Editing a minibinder against an IPExxxVDY family protein

The surface this binder covers, on an IPExxxVDY family protein from Bacteroidota, consists of a helix, a nearby strand and their adjoining loops. It mixes aromatic rings with positively charged side chains, and the 63-residue minibinder meets it with strands and a loop. All structures and binding effects described here are inferred by computation, not observed in experiments.

The target sequence is: MTTHKLNVLDFDDESYVLIAVHCNLEDYRLAFLLNEALGIRLKRSRNDVDFKYMKASYPIFEWENEQEGINWVLVGNICKREEDGFVSSGTLFDSPFKNIKFFQLIPELEQVNFFLKIENDDQPIQTKIILEKINSIPHIAAVYEVDAGELKSRENLIFS

The starting binder is: QIDEDDIYKVLADPVEPGKENLWEVFIILDDKEQNVYDVGYLVFVYAKTKKEAIEKAIKKVNQ

The two are predicted to dock like this:
Amino acid sequence: MTTHKLNVLDFDDESYVLIAVHCNLEDYRLAFLLNEALGIRLKRSRNDVDFKYMKASYPIFEWENEQEGINWVLVGNICKREEDGFVSSGTLFDSPFKNIKFFQLIPELEQVNFFLKIENDDQPIQTKIILEKINSIPHIAAVYEVDAGELKSRENLIFS
Amino acid sequence: QIDEDDIYKVLADPVEPGKENLWEVFIILDDKEQNVYDVGYLVFVYAKTKKEAIEKAIKKVNQ
């Protein structure tokens, strides 16, 4: 049996701030508003976070602030999939309907819409100030820091 | 100034009802050099339709 090529502990030891964002905004709208509120420049990667085993994909926005050595990542948590189906009503006509299924990148926080991941090489991140700025954005329902080390699915937040 | 061939997506929604609808228009650009989508412009325009709002927003960015 071959072992896993990459040691998960090596990547899980990286220090970063993880922020949960609850909102009904589309991903591009949230990214724009975060850029304005935080003075950052998130841009969407052409390739989503895609787990073939889950058959789900999540939008990801990134910005590397080279001057300050800070990496910013905004990633969706909820993938909505529509599947076609039929409802048999016992009449002459069956009714088509759509089955809607939801798949979370981090299932233990299933109601979170987006995560903002912030990595810094050398300096502490001023998380309280960042949370205050995000909370001032209209249509943000809730925003708070998450202890990423407590997440069973934290491996899903490793973006290469 | 933007080239219309570089536009990836436009999100246009009314802000408030009124005599003439005020539209919030996001113009998202395809940045082929950096291989990303840039969340480029937010523009407010008055228009009767979504199509008109998009056309006015693009013109306004290009002025």
């Amino acid at each position: 049996m071959t072992t896993h090529k990459l040691n998960v502990l090596d990547f899980d030891d990286e220090s970063y701030v993880l922020i949960a964002v609850h909102c009904n905004l589309e991903d591009y709208r949230l990214a724009f508003l975060l850029n304005e509120a935080l003075g950052i420049r998130l841009k969407r990667s052409r390739n989503d976070v895609d787990f073939k085993y889950m058959k789900a994909s999540y939008p990801i926005f990134e910005w590397e602030n080279e001057q300050e050595g800070i990496n910013w990542v905004l990633v969706g948590n909820i993938c909505k999939r529509e599947e076609d189906g039929f409802v048999s009503s016992g009449t002459l006509f069956d009714s088509p309907f759509k089955n809607i299924k939801f798949f979370q990148l981090i299932p233990e926080l299933e109601q979170v819409n987006f995560f903002l991941k912030i990595e810094n090489d050398d300096q502490p991140i001023q998380t309280k100030i960042i949370l205050e700025k995000i909370n001032s954005i209209p249509h943000i329902a809730a925003v708070y820091e998450v202890d990423a080390g407590e997440l069973k699915s934290r491996e899903n937040l490793i973006f290469s | 100034q933007i080239d219309e061939d570089d536009i990836y997506k436009v999100l246009a929604d009314p802000v408030e009802p009124g005599k003439e609808n005020l539209w919030e228009v996001f113009i998202i650009l395809d940045d082929k050099e950096q291989n990303v989508y840039d969340v480029g412009y937010l523009v407010f325009v008055y228009a009767k339709t979504k199509k008109e709002a998009i056309e006015k927003a693009i013109k306004k960015v290009n002025q």

The target's helix presents Y28, R29 and F32, while its strand and the following loop present K43, R44 and R46. At the start, binder D13 and E24 form salt bridges with target R29, and binder D30 forms one with target R46. Binder Y37 pairs backbone to backbone with target R44, and binder F26, I28, V39 and L42 lie against the helix's aromatic rings. Each mutant is made from, and compared with, the best design so far, called the incumbent.

1. What happens when F26L trades a ring for a branched aliphatic side chain in the binder's second strand? Predicted affinity is higher. The phenylalanine rests on target R29 and F32, and leucine keeps both while adding target Y28. Binder V39 also reaches target A31, although binder D13 now lies near the like-charged target E26. Leucine probably fits among the helix's side chains more easily than a flat ring does. This mutant becomes the incumbent.

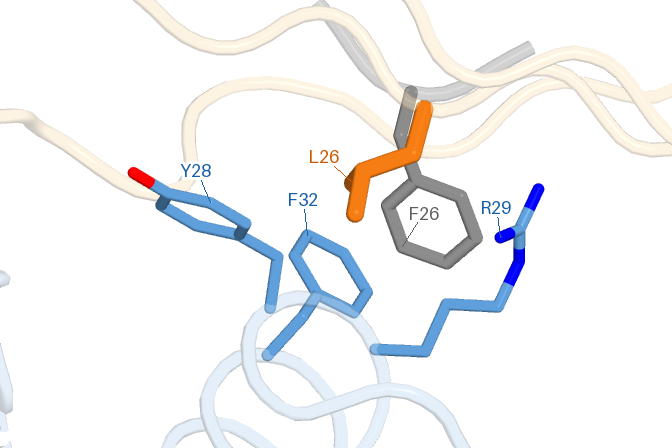
F26L beside target Y28, R29 and F32, with the old side chain in gray, the new one in orange and target residues in blue. In every panel, a dashed line is a polar contact in that particular model; the text goes by what most predictions agree on, which may be fewer bonds.

2. Does Y41W, which enlarges a ring in the binder's fourth strand, make a difference? The edit is predicted to be harmful. Tyrosine only grazes target F32, and tryptophan does no more, so the extra bulk finds no new partner. Binder L11 gains a contact with target E26, but the contacts leave the decline unexplained.

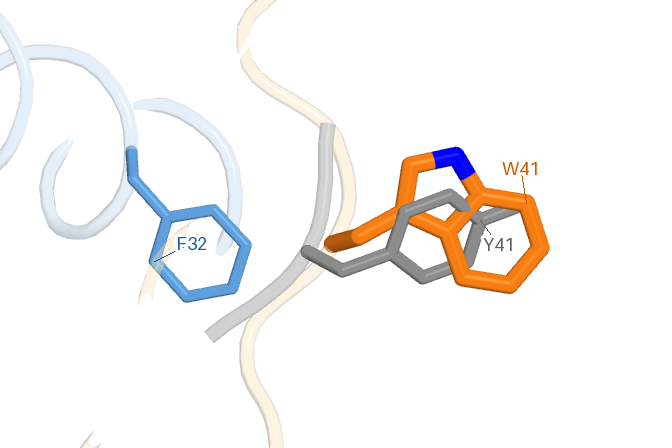
Y41W with target F32.

3. How does the binder respond to L26Y, which puts a hydroxyl-bearing ring in its second strand? Predicted binding is weaker. Like the original phenylalanine, tyrosine lies against target R29 and F32 but misses Y28. Binder V39 loses target A31, and new contacts from binder V36, Y37 and D38 do not make up the difference. Both rings seem to fit this spot less well than leucine.

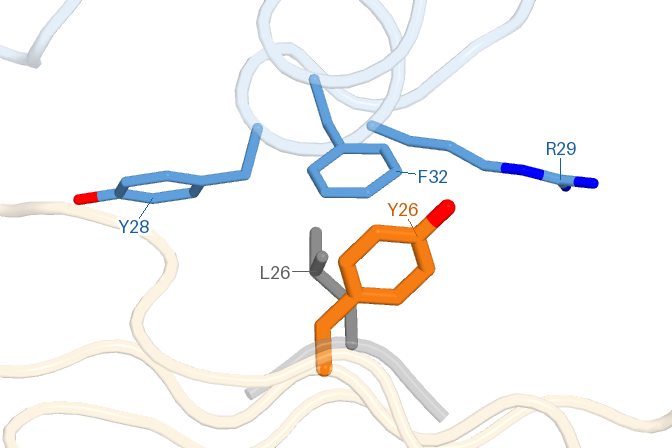
L26Y with target Y28, R29 and F32.

4. What follows when I28G strips a side chain from the binder's second strand? The mutant is inferior by the score. Isoleucine sits against the ring of target Y28, whereas glycine makes no lasting contact, though binder Y8 now reaches that ring. Glycine removes hydrophobic surface and generally favors strands less than isoleucine does, and either could contribute.

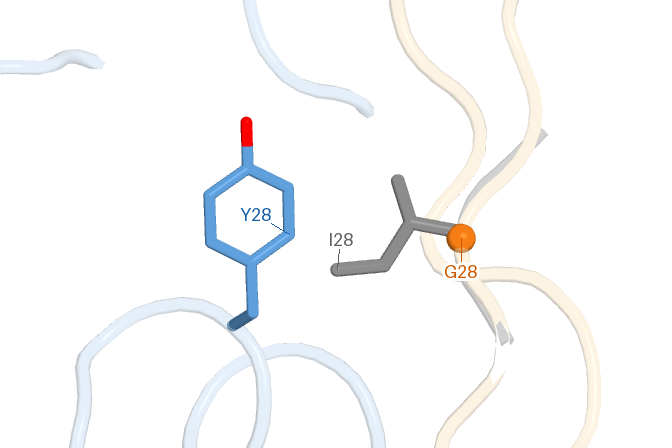
I28G with target Y28.

5. What does E24R, a charge reversal in the binder's second strand, do? Predicted affinity is far lower. The glutamate forms a salt bridge with target R29, and with arginine in its place the complex cannot be modelled with confidence. Repulsion between two positive side chains is a likely cause, but there are no reliable new contacts to confirm it.

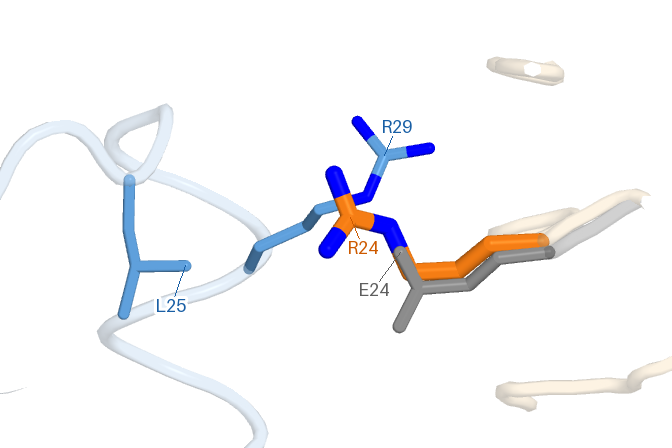
E24R, with the mutant overlaid on the earlier design's pose, beside target L25 and R29.

6. How does A12N, a larger and more polar residue in the binder's first strand, fare? It is predicted to be harmful. Alanine just brushes target R29, and asparagine has no stable partner. Binder K9 gains a salt bridge with target E26 and binder L11 settles against R29, but binder D13 and L26 both lose their hold on that arginine. The effect appears indirect, a rearrangement of the residues around R29.

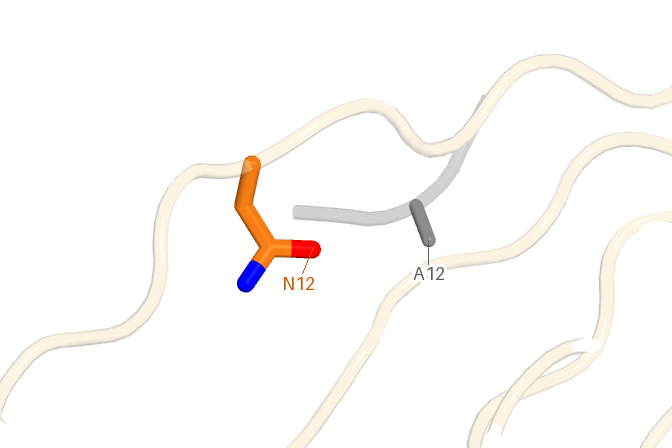
A12N, with the old binder overlaid on the new pose and no target residue near enough to draw.

7. What comes of L26V, which shortens a second-strand side chain of the binder by one carbon? Predicted binding is weaker. Leucine spans target Y28, R29 and F32, while valine only skims R29, and binder V39 again loses target A31. Valine is evidently too short to reach the rings. Together with the aromatic versions, this suggests that the position needs both leucine's reach and its shape.

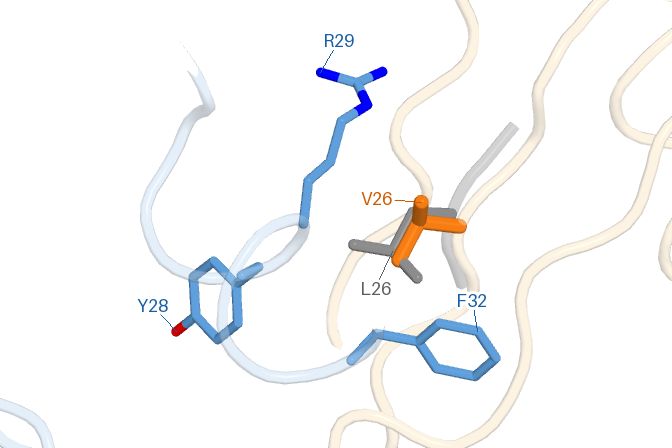
L26V with target Y28, R29 and F32.

8. How does D31Q, swapping an acid for a longer neutral amide in the binder's second strand, affect the design? The mutant is far inferior by the score. The aspartate's backbone hydrogen bond with target R46 disappears, and glutamine hardly meets that residue. Beside the target's positive K43 and R46, the lost charge could matter, as could the added length, and this mutant cannot separate the two.

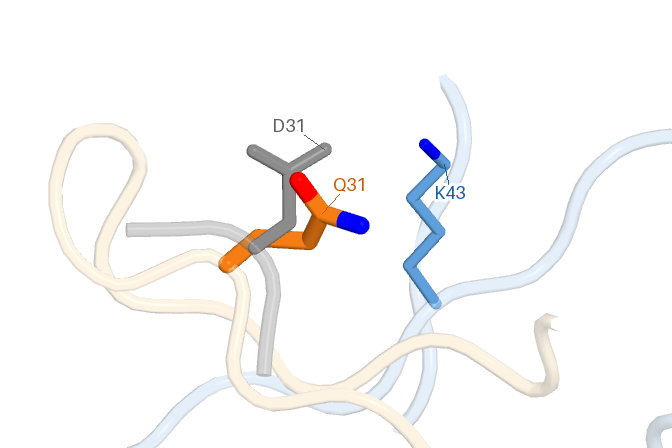
D31Q with target K43.

9. What does V36W bring by placing a large ring on the binder's third strand? Predicted affinity is lower. Valine lies against target K43, and tryptophan keeps that contact and extends to target S45. More contact is therefore no guarantee of improvement. Perhaps this polar patch offers little to a bulky ring, or the strand prefers valine's branching near the backbone.

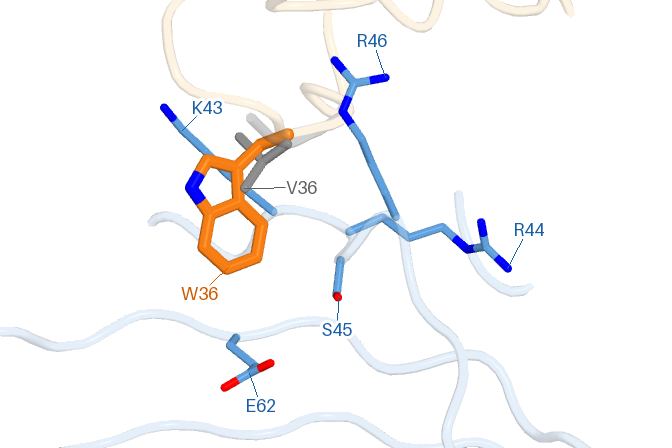
V36W with target K43, R44, S45, R46 and E62.

10. Does it matter if K32L replaces a charged residue in a binder loop with a hydrophobic one? The edit is predicted to be harmless, with no clear gain either. Lysine and leucine both sit at the fringe of target R46. Removing a positive charge near an arginine might seem useful, but the position is probably too peripheral to count. The incumbent stays.

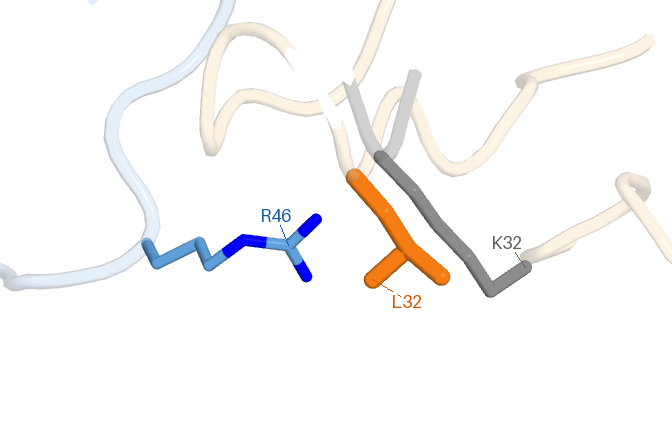
K32L with target R46.

11. What is the effect of I28M, an unbranched hydrophobic residue in the binder's second strand? Predicted binding is much weaker. Methionine touches target Y28 just as isoleucine does, so the contacts do not account for so large a drop. Methionine and glycine both lack isoleucine's branch next to the backbone, which may steady the strand and hold a firm surface against the ring.

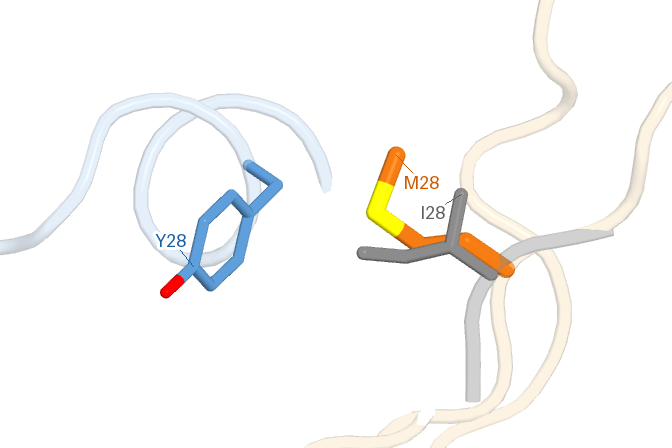
I28M with target Y28.

12. How does D31E, which keeps the acid in the binder's second strand but lengthens it, turn out? It is predicted to be very harmful. Glutamate still makes a hydrogen bond, to the backbone of target R46, but binder N35 no longer packs against that arginine. Since glutamine and glutamate both fare much worse than aspartate, charge alone is not enough. The short side chain probably sets the local geometry.

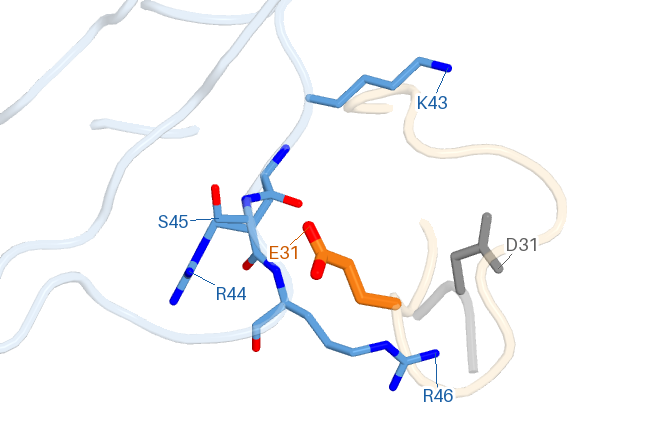
D31E, with the old binder overlaid on the new pose, beside target K43, R44, S45 and R46.

13. What happens when L42G removes a side chain from the binder's fourth strand? The mutant is superior by the score. Leucine rests on target F32, while glycine scarcely reaches it, and no new contact explains the gain. One possibility is that leucine crowds the ring and its removal lets the surfaces settle. The new incumbent carries F26L/L42G.

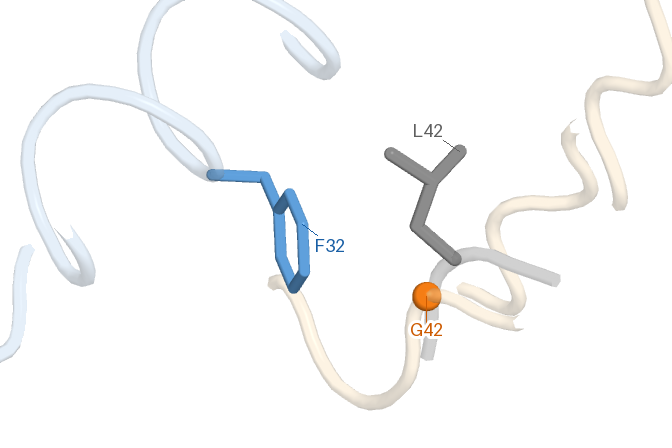
L42G with target F32.

14. What results from Y37H, a smaller, more polar ring on the binder's third strand? Predicted affinity is lower. Tyrosine pairs its backbone with target R44 and lies along R44 and R46, but histidine keeps no consistent contact and the binder shifts. Binder D38 takes over the backbone pairing, while binder D13 loses its salt bridge with target R29 and binder L26 leaves target F32. The tyrosine ring seems to help keep the strands in register.

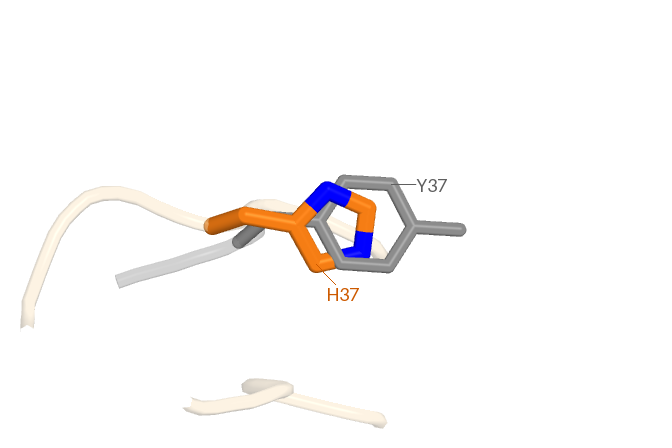
Y37H, with the old binder overlaid on the new pose and no target residue near enough to draw.

15. How does V39L, adding one carbon in the binder loop after the third strand, compare? Predicted binding is weaker. Valine nestles among target Y28, A31, F32 and F61, and leucine keeps all of these except F32. The longer side chain may be unable to sit properly in this hydrophobic hollow.

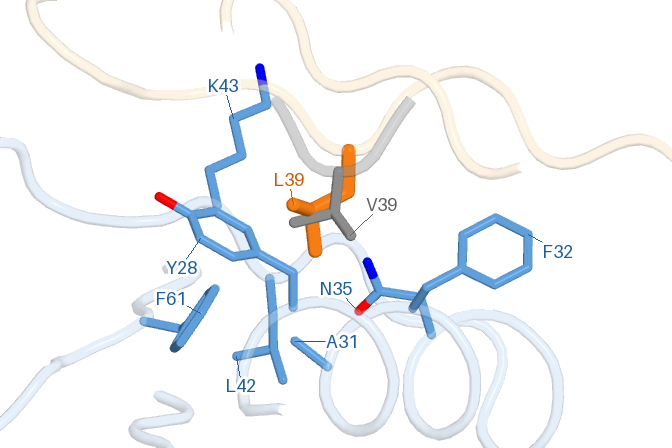
V39L with target Y28, A31, F32, N35, L42, K43 and F61.

16. What changes when D13Y replaces an acid with an aromatic residue in the binder's first strand? The mutant is about level by the score. The salt bridge with target R29 gives way to packing on R29 and E26, plus a hydrogen bond to E26. Elsewhere, binder L11 and D38 gain contacts while binder K9, L26 and V39 lose some. The exchanges appear to cancel, and the incumbent keeps its aspartate.

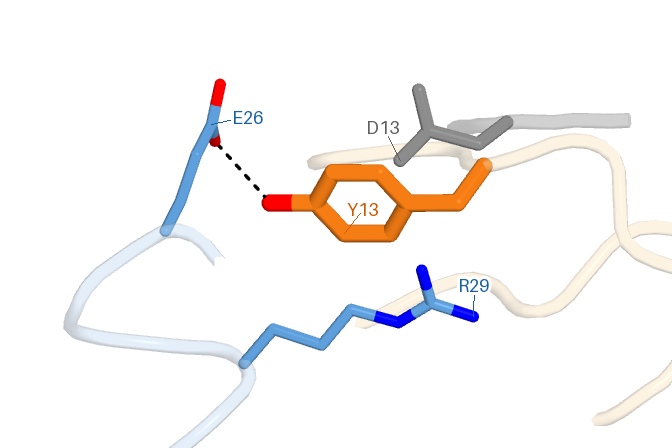
D13Y with target E26 and R29.

17. What does V39P do by putting proline in the binder loop after the third strand? The edit is predicted to be helpful. Of valine's partners, target Y28, A31, F32 and F61, proline keeps only F32. However, binder L11 now packs on target R29, binder Y37 on target Y28 and binder D38 on target K43, while binder K9 leaves target Y28. Proline restricts the backbone and may hold the loop in a shape that seats its neighbors better. It also retains the F32 contact that leucine loses. This mutant becomes the incumbent.

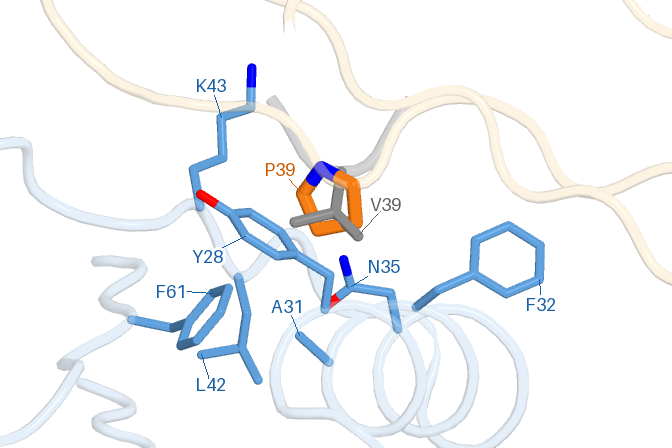
V39P with target Y28, A31, F32, N35, L42, K43 and F61.

The best design overall carries F26L/V39P/L42G. It is far superior to the start by the score, and its interface is modelled with confidence.

Its sequence is: QIDEDDIYKVLADPVEPGKENLWEVLIILDDKEQNVYDPGYGVFVYAKTKKEAIEKAIKKVNQ

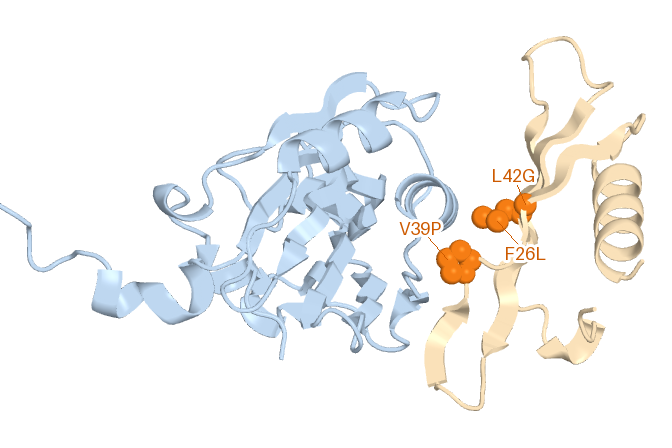
The whole final complex, with the target in pale blue, the binder in pale orange and the side chains that differ from the start as orange spheres.

Against the target's helix, the predictions favor hydrophobic side chains of the appropriate shape over sheer bulk. Binder position 26 does best with leucine, spanning target Y28, R29 and F32, and binder position 28 with isoleucine against target Y28. Near target F32, they favor a compact proline at binder position 39 and glycine at 42. Around target R29, they favor keeping binder E24 and a small A12, while binder position 13 accepts either aspartate or tyrosine.

Along the target's strand and loop, the predictions favor binder Y37, paired with target R44, and the short acid of binder D31, which in the final model forms a salt bridge with target K43 and a backbone hydrogen bond with target R46. Binder D30 and N35 also hold R46, and binder D38 holds K43, though no mutant tests them. The largest predicted penalties come from a positive charge at binder position 24, methionine at 28 and longer side chains at 31. Rings or valine at 26, glycine at 28, asparagine at 12, histidine at 37, leucine at 39 and tryptophan at 36 or 41 are also disfavored.